Reading a minibinder interface through its substitutions

The target is a DUF1413 domain-containing protein from Pseudomonadota, possibly just one domain of it.

Target sequence: MDASLLDRLRRHIEDRAPGEFHFPEVYGAGWKALPIGDRVRLGHAFLDAVRRGDLPGVEDTGRKADGGRIYRKIG

Starting minibinder: SNYDVFPVELVIQIVDEVARERDMRHLDLNDPKQAAEFKRVLREVARRRGMSDEDAELMYAQIKEMWDDQ

Predicted structure:
């Protein structure tokens, strides 16, 4: 994942209240305009970043609902 | 699961190829009709790449798992 994108995602997540979210919510504007391959690539890259600890305070809940994986912001 | 059957780079290349073949840039794999069309084109792409039909099914399963990670 691009370091610039990772920093943007951290800032968007930091501004959220604690709770559950899907990745497109924190990706923000431009998500629906992305080609399918880019959406698949970025969704997978975000999961990997959460699991590596590159997004402190974010946990992979292991649940999927409403067409995507559910993450949680802790505090 | 933790098991990736195919390298992610290959999976993405194939997704991009399928999307280009039939102009599926705004595909929704949660729609059964769109998923069926994606799978049909995926089998065609897979065959051109020398993959078996079984490998194409495994590829689709991996693509869907990655799709559900968004």
């Amino acid at each position: 994942m691009d370091a610039s994108l990772l920093d943007r995602l951290r800032r968007h997540i930091e501004d959220r209240a604690p709770g559950e979210f899907h990745f497109p919510e924190v990706y923000g504007a431009g998500w629906k305009a992305l080609p399918i391959g880019d959406r698949v690539r970025l969704g997978h890259a975000f999961l990997d970043a959460v699991r590596r600890g590159d997004l402190p305070g974010v946990e992979d809940t292991g649940r999927k609902a409403d067409g995507g994986r559910i993450y949680r912001k802790i505090g | 699961s933790n098991y990736d059957v195919f390298p992610v780079e290959l999976v993405i290349q194939i997704v991009d190829e399928v999307a280009r073949e039939r102009d599926m840039r705004h595909l929704d794999l949660n729609d059964p009709k769109q998923a069926a069309e994606f799978k049909r084109v995926l089998r065609e792409v897979a065959r051109r790449r020398g993959m078996s039909d079984e490998d194409a099914e495994l590829m689709y399963a991996q693509i869907k798992e990655m799709w559900d990670d968004q």

All structures and binding effects described here are computed predictions, not measurements.

1. Problem: What does p.Ala19Arg/p.Asp68Asn do to the starting binder? Solution: Computed binding goes down sharply. In the parent sequence, Ala19 in helix 1 only grazes the target's Ile36, while Asp68 in helix 3 rests against target Lys64 and pairs backbone to backbone with target Arg69. The design cannot be placed reliably on the target, so there are no new contacts to show which substitution is responsible.

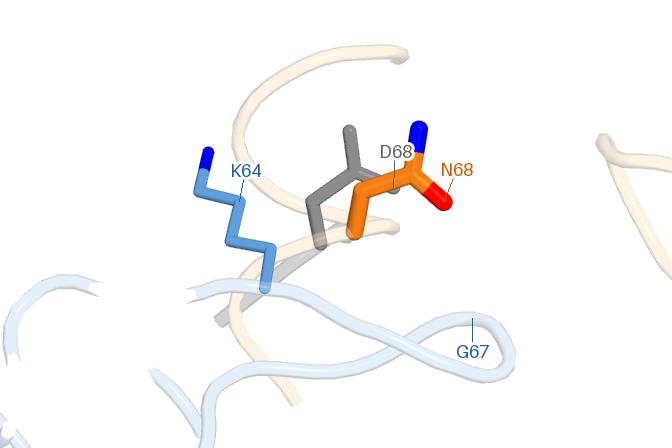
The p.Asp68Asn site, with the old side chain in gray, the new one in orange and target Lys64 and Gly67 in blue. Throughout, dashed lines are the polar contacts of just the one model drawn; only those that persist from model to model count as bonds in the text.

2. Problem: How does the binder respond to p.Val8Gln/p.Asn30Lys? Solution: It is predicted to bind more weakly. Val8 in helix 1 normally lies against the target's His44, and the loop residue Asn30 just reaches target Gly67. Trading a compact hydrophobic side chain for a polar one could cost packing, but this design's position is too uncertain to tell.

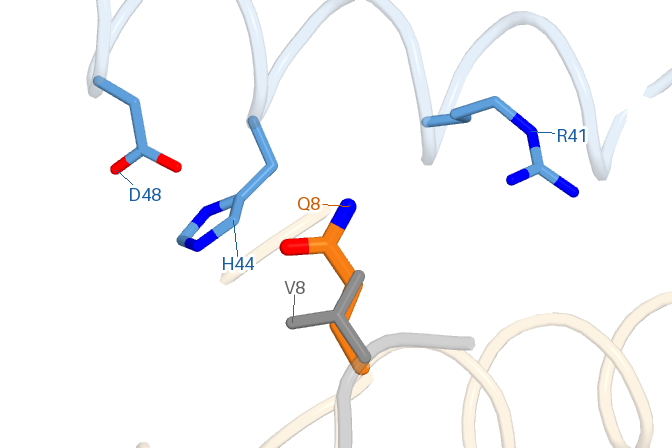
The p.Val8Gln substitution beside target Arg41, His44 and Asp48.

3. Problem: What follows from p.Leu27Phe/p.Asp69Pro? Solution: Predicted binding is far weaker, and no dependable complex emerges. In the parent sequence, loop residue Leu27 touches target Ile36, while Asp69 in helix 3 meets target Leu47 and forms salt bridges with target Lys64 and Arg69. Proline removes the charge and lacks the backbone NH that a helix uses, which makes it a plausible cause, although it is not tested alone.

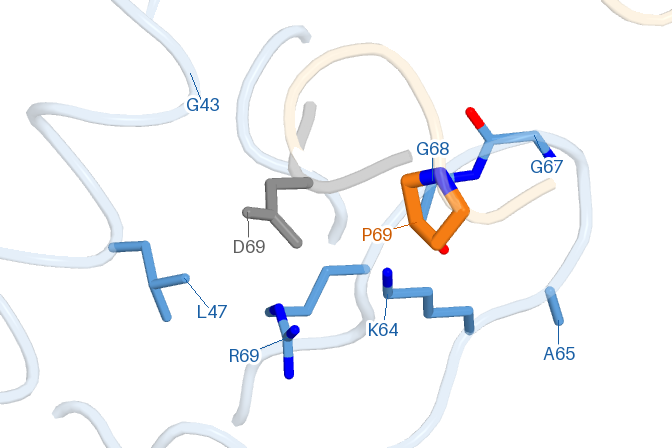
The p.Asp69Pro variant laid onto the earlier design's pose, with target Gly43, Leu47, Lys64, Ala65, Gly67, Gly68 and Arg69.

4. Problem: How does p.Met66Ile/p.Gln70Tyr fare? Solution: Computed binding falls steeply. Met66 in helix 3 ordinarily lies across the target's Val40 and His44, and the terminal Gln70 sits against target Trp31 while pairing with the backbone of target Arg69. Branched isoleucine and bulky tyrosine may fit poorly where flexible side chains did, though the design yields no trustworthy arrangement to check.

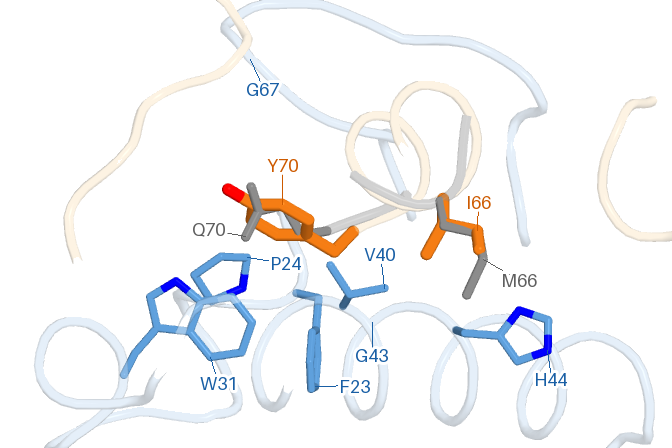
The p.Met66Ile/p.Gln70Tyr sites among target Phe23, Pro24, Trp31, Val40, Gly43, His44 and Gly67.

5. Problem: What happens with p.Ile12His/p.Ala19Leu, both in helix 1? Solution: The design is predicted to bind much more weakly. Ile12 of the parent sequence nestles against target Val40 and Arg41, and Ala19 sits at the edge of target Ile36. Leucine may need more room than position 19 offers, or histidine may suit its site poorly. The model settles on no reliable placement, leaving both possibilities open.

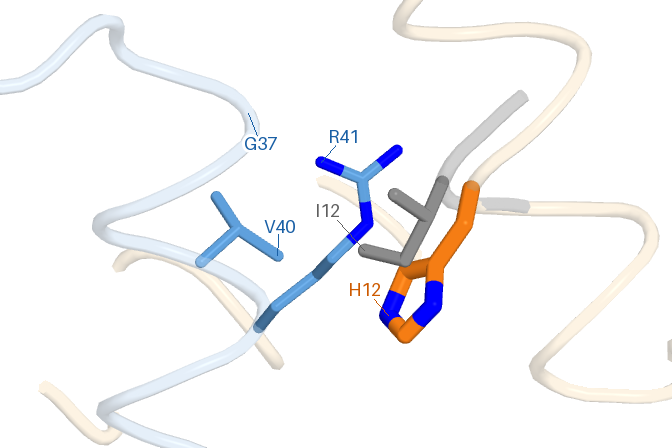
The p.Ile12His substitution with target Gly37, Val40 and Arg41.

6. Problem: What is the effect of p.Trp67Tyr/p.Asp68Asn, both in helix 3? Solution: Computed binding goes up sharply, and this design becomes the parent sequence. Where Trp67 contacts only target Ile36, Tyr67 lies against Ile36 and Val40 and hydrogen-bonds to target Arg39. Asn68 keeps the backbone pairing with target Arg69 but shifts from target Lys64 to Gly67. Elsewhere, binder Arg25 gains contact with target Pro35 and binder Glu65 a backbone hydrogen bond to Lys64, while binder Ile12 and Asp69 lose target Val40 and Leu47, respectively. Tyrosine's ring and hydroxyl seem suited to a hydrophobic patch bordered by arginine, but the gain belongs to the pair.

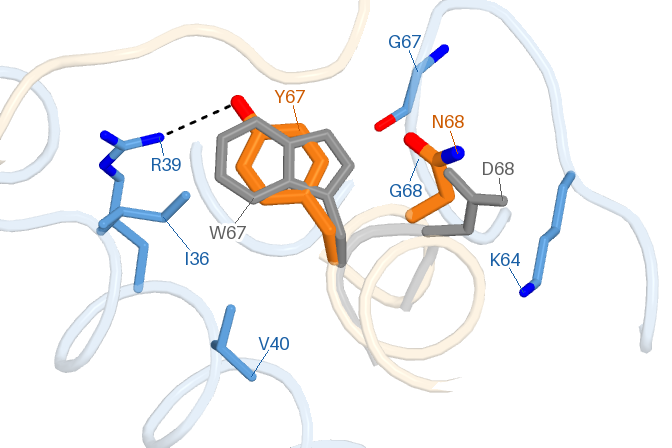
The p.Trp67Tyr/p.Asp68Asn sites with target Ile36, Arg39, Val40, Lys64, Gly67 and Gly68.

7. Problem: Where does p.Asp16Thr/p.Arg25Ile lead? Solution: Predicted binding is about the same, and the parent sequence stays. In helix 1, Thr16 gives up the salt bridge to target Arg41 and only brushes target Gly37. In the loop, Ile25 retains contact with target Pro35 and backbone pairing with target Ile36, but loses a backbone hydrogen bond to target Arg39. Binder Asn68 also leaves target Gly67. These lost contacts appear dispensable here, unless the substitutions offset each other.

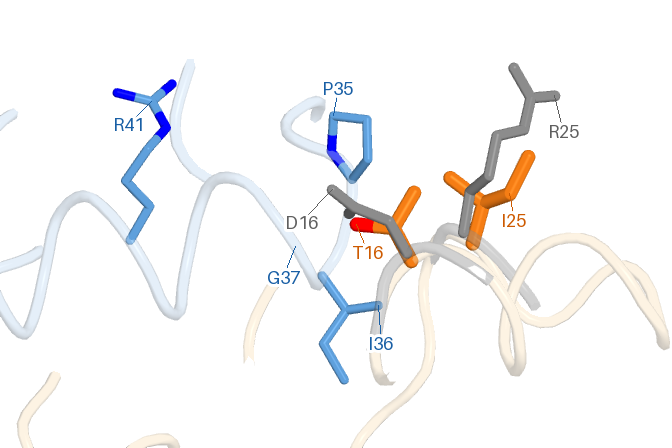
The p.Asp16Thr/p.Arg25Ile sites near target Pro35, Ile36, Gly37 and Arg41.

8. Problem: What comes of p.Val15Trp/p.Gln70Phe? Solution: Computed binding drops a long way, with no credible bound arrangement. In the parent sequence, Val15 in helix 1 touches target Ile36, while Gln70 both contacts and hydrogen-bonds to target Trp31 and pairs with the backbone of target Arg69. Tryptophan could crowd the first site, and phenylalanine's side chain cannot hydrogen-bond at the second. Either might explain the loss.

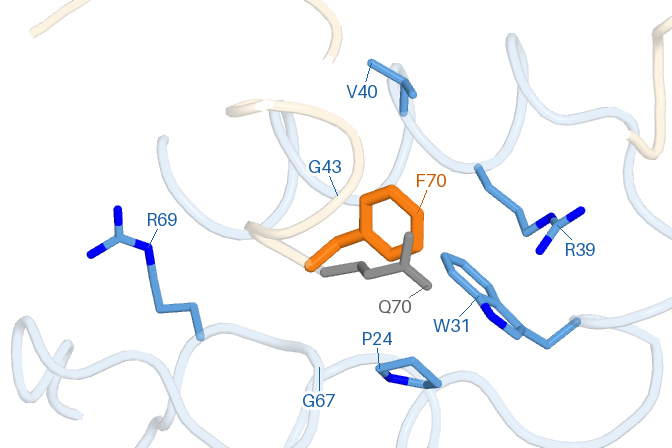
The p.Gln70Phe substitution with target Pro24, Trp31, Arg39, Val40, Gly43, Gly67 and Arg69.

9. Problem: How does p.Ile12Ser/p.Asp69Gln compare with the parent sequence? Solution: Computed binding holds roughly level, and neither substitution is kept. Ser12 still touches target Arg41 and adds a hydrogen bond to it. Gln69 exchanges its predecessor's salt bridges for packing against target Gly43, His44 and Leu47, a hydrogen bond to target Arg69 and a backbone hydrogen bond to target Tyr71. Elsewhere, the binder gains contacts with target Gly67 and Ile36, while its Glu65 loses the bond to target Lys64. The new interactions may compensate for the old.

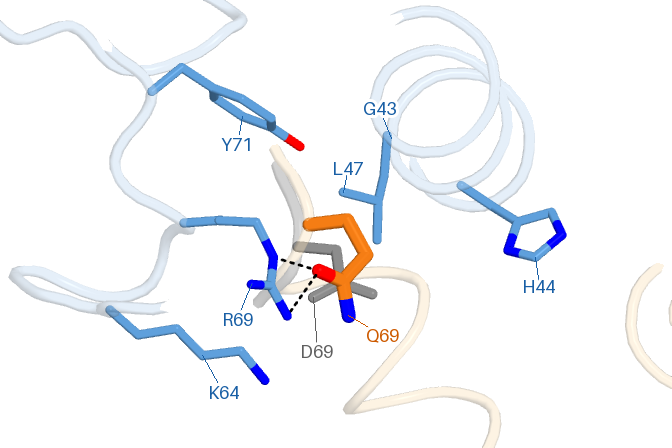
The p.Asp69Gln substitution among target Gly43, His44, Leu47, Lys64, Arg69 and Tyr71.

10. Problem: What does p.Glu65Tyr/p.Asp69Ser do in helix 3? Solution: The binder is predicted to bind far more weakly. Tyr65 loses the backbone hydrogen bond to target Lys64 and merely skims target Arg51 and Arg69. Ser69 touches target Leu47 and makes a backbone hydrogen bond to target Tyr71, but the salt bridges are gone. Binder Asn68 moves from target Gly67 to Lys64, and binder Gln70 switches its backbone pairing from target Arg69 to Phe23. Together, the substitutions seem to unseat the binder's C-terminal end.

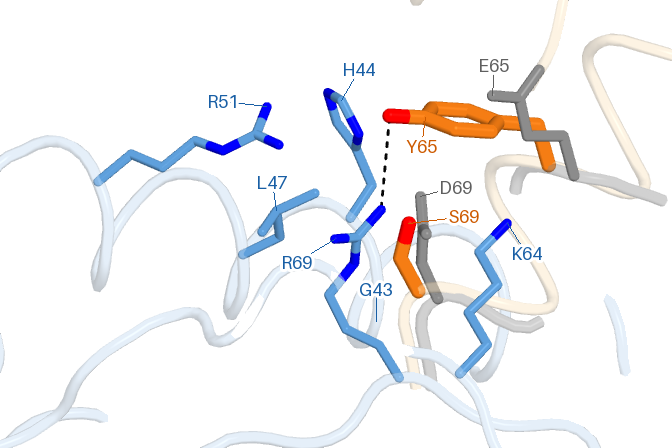
The p.Glu65Tyr/p.Asp69Ser sites with target Gly43, His44, Leu47, Arg51, Lys64 and Arg69.

11. Problem: How does p.Val8Lys/p.Met66Arg turn out? Solution: Computed binding goes down. Lys8 hardly reaches target His44, against which valine rests. Arg66 contacts and hydrogen-bonds to that histidine but lacks methionine's contact with target Val40. The new bond may not repay the lost hydrophobic packing, and added positive charge probably suits this arginine-rich surface poorly.

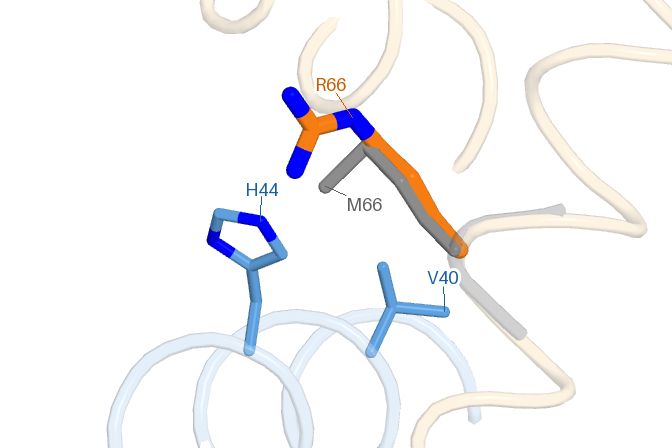
The p.Met66Arg substitution beside target Val40 and His44.

12. Problem: What results from p.Ile12Phe/p.Asn68Asp? Solution: The design is predicted to bind more tightly and becomes the parent sequence. Ile12 touches only target Arg41, whereas Phe12 spans target Val40, Arg41 and His44, although binder Val8 loses its own contact with His44. Asp68 returns from target Gly67 to Lys64 and keeps the backbone pairing with target Arg69. Both the ring's broader coverage and a negative charge near lysine could contribute.

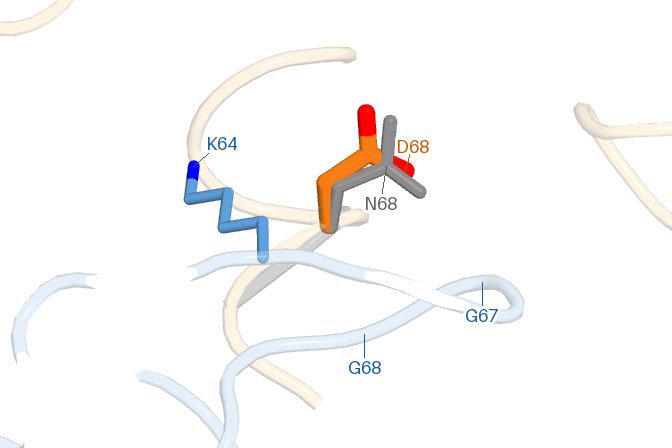
The p.Asn68Asp substitution with target Lys64, Gly67 and Gly68.

13. Problem: What does the loop pair p.Arg25Lys/p.Leu27Phe bring? Solution: Predicted binding is essentially unchanged, so the parent sequence stands. Like arginine, Lys25 lies against target Pro35 and pairs with the backbone of target Ile36. Like leucine, Phe27 touches Ile36 and makes a backbone hydrogen bond to target Arg39. Binder Phe38 also gains contact with Ile36. The loop's reliance on backbone bonds may explain its tolerance.

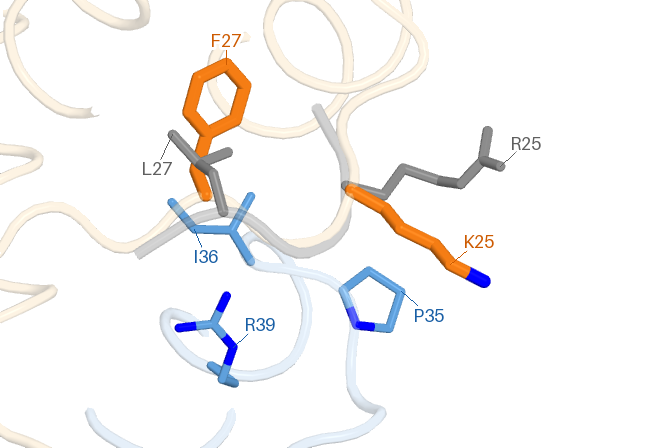
The p.Arg25Lys/p.Leu27Phe sites near target Pro35, Ile36 and Arg39.

14. Problem: How does the binder take p.Arg25Tyr/p.Asp68Glu? Solution: Computed binding goes up, and both substitutions are carried forward. Tyr25 keeps the contacts with target Pro35 and Ile36 and adds a backbone hydrogen bond to target Arg39, which Arg25 makes in some earlier models. Glu68 preserves aspartate's contacts with target Lys64 and Arg69. Binder Asn30 now settles against target Gly67 and hydrogen-bonds to its backbone. A better-seated loop may underlie the gain, though neither substitution can be credited alone.

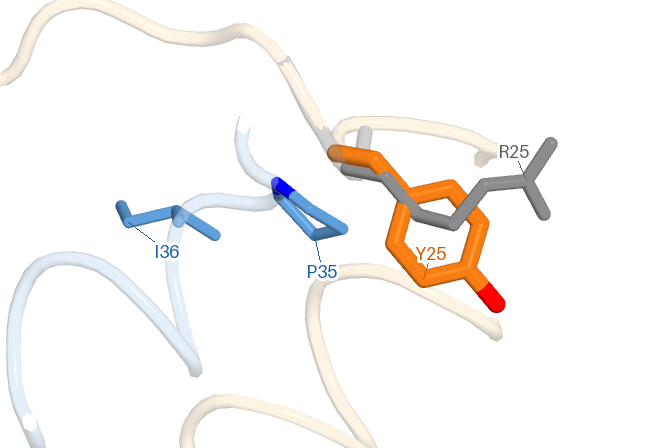
The p.Arg25Tyr substitution beside target Pro35 and Ile36.

15. Problem: What happens with p.Asp16Gln/p.Ala19Ile in helix 1? Solution: The design is predicted to bind much more weakly, and its place on the target is unresolved. Glutamine cannot form Asp16's salt bridge to target Arg41, but design 7 loses that bridge at little apparent cost. Suspicion therefore leans toward position 19, at the fringe of target Ile36, where larger residues also accompany steep predicted losses in designs 1 and 5.

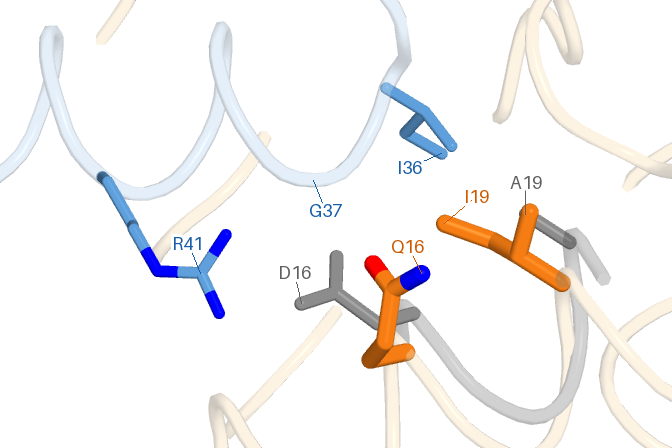
The p.Asp16Gln/p.Ala19Ile sites with target Ile36, Gly37 and Arg41.

16. Problem: What is the effect of p.Val15Thr/p.Glu68Asp? Solution: Computed binding goes down. Thr15 still touches target Ile36, and Asp68 retains the contacts with target Lys64 and Arg69, but binder Asn30 loses its packing and hydrogen bond with target Gly67. This mirrors design 14 and hints that Glu68 helps support those contacts. Threonine's hydroxyl may also be unfavorable beside hydrophobic Ile36.

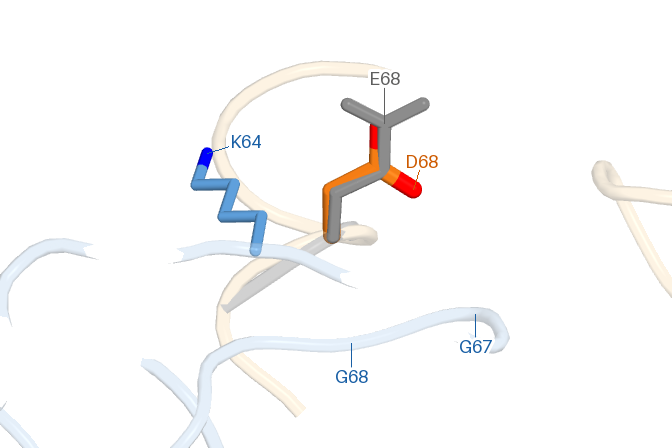
The p.Glu68Asp substitution with target Lys64, Gly67 and Gly68.

The best overall is design 14, which is predicted to bind far more tightly than the starting binder and differs from it by p.Ile12Phe/p.Arg25Tyr/p.Trp67Tyr/p.Asp68Glu.

Final sequence: SNYDVFPVELVFQIVDEVARERDMYHLDLNDPKQAAEFKRVLREVARRRGMSDEDAELMYAQIKEMYEDQ

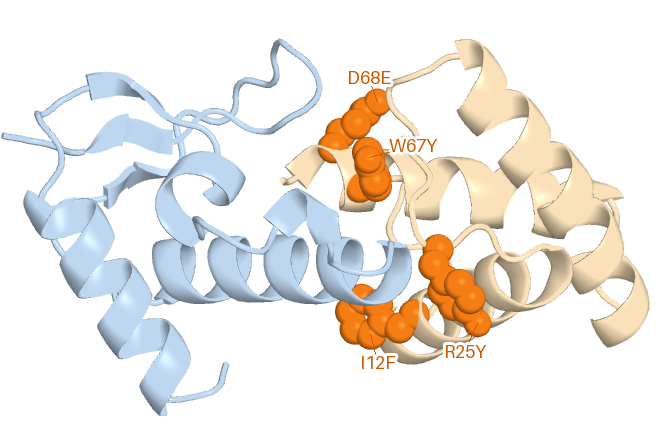
The whole final complex, with the target in pale blue, the binder in pale orange and side chains that differ from the start as orange spheres.

What does this target want from a binder? The predictions favor hydrophobic coverage of its Ile36, Val40 and His44. On the binder, that means phenylalanine at position 12, compact valine at 15, flexible methionine at 66 and tyrosine at 67, which also hydrogen-bonds to target Arg39.

Near the target's Lys64 and Arg69, they favor an acidic end to helix 3, with binder Glu65, Glu68 and Asp69, although Asn68 and Gln69 are each tolerated in one pairing. Binder positions 68 and 70 supply backbone bonds to Arg69, and Gln70 rests against target Trp31. Binder loop positions 25 and 27 make backbone bonds to target Ile36 and Arg39 and accept varied side chains, with Tyr25 and Leu27 in the best design.

The predictions argue against enlarging binder Ala19, placing tryptophan or threonine at 15, putting aromatic rings at 65 or 70, using proline or serine at 69, introducing long polar side chains at 8, or replacing Met66 with isoleucine or arginine. Because every substitution comes with a partner, each of these preferences remains an inference.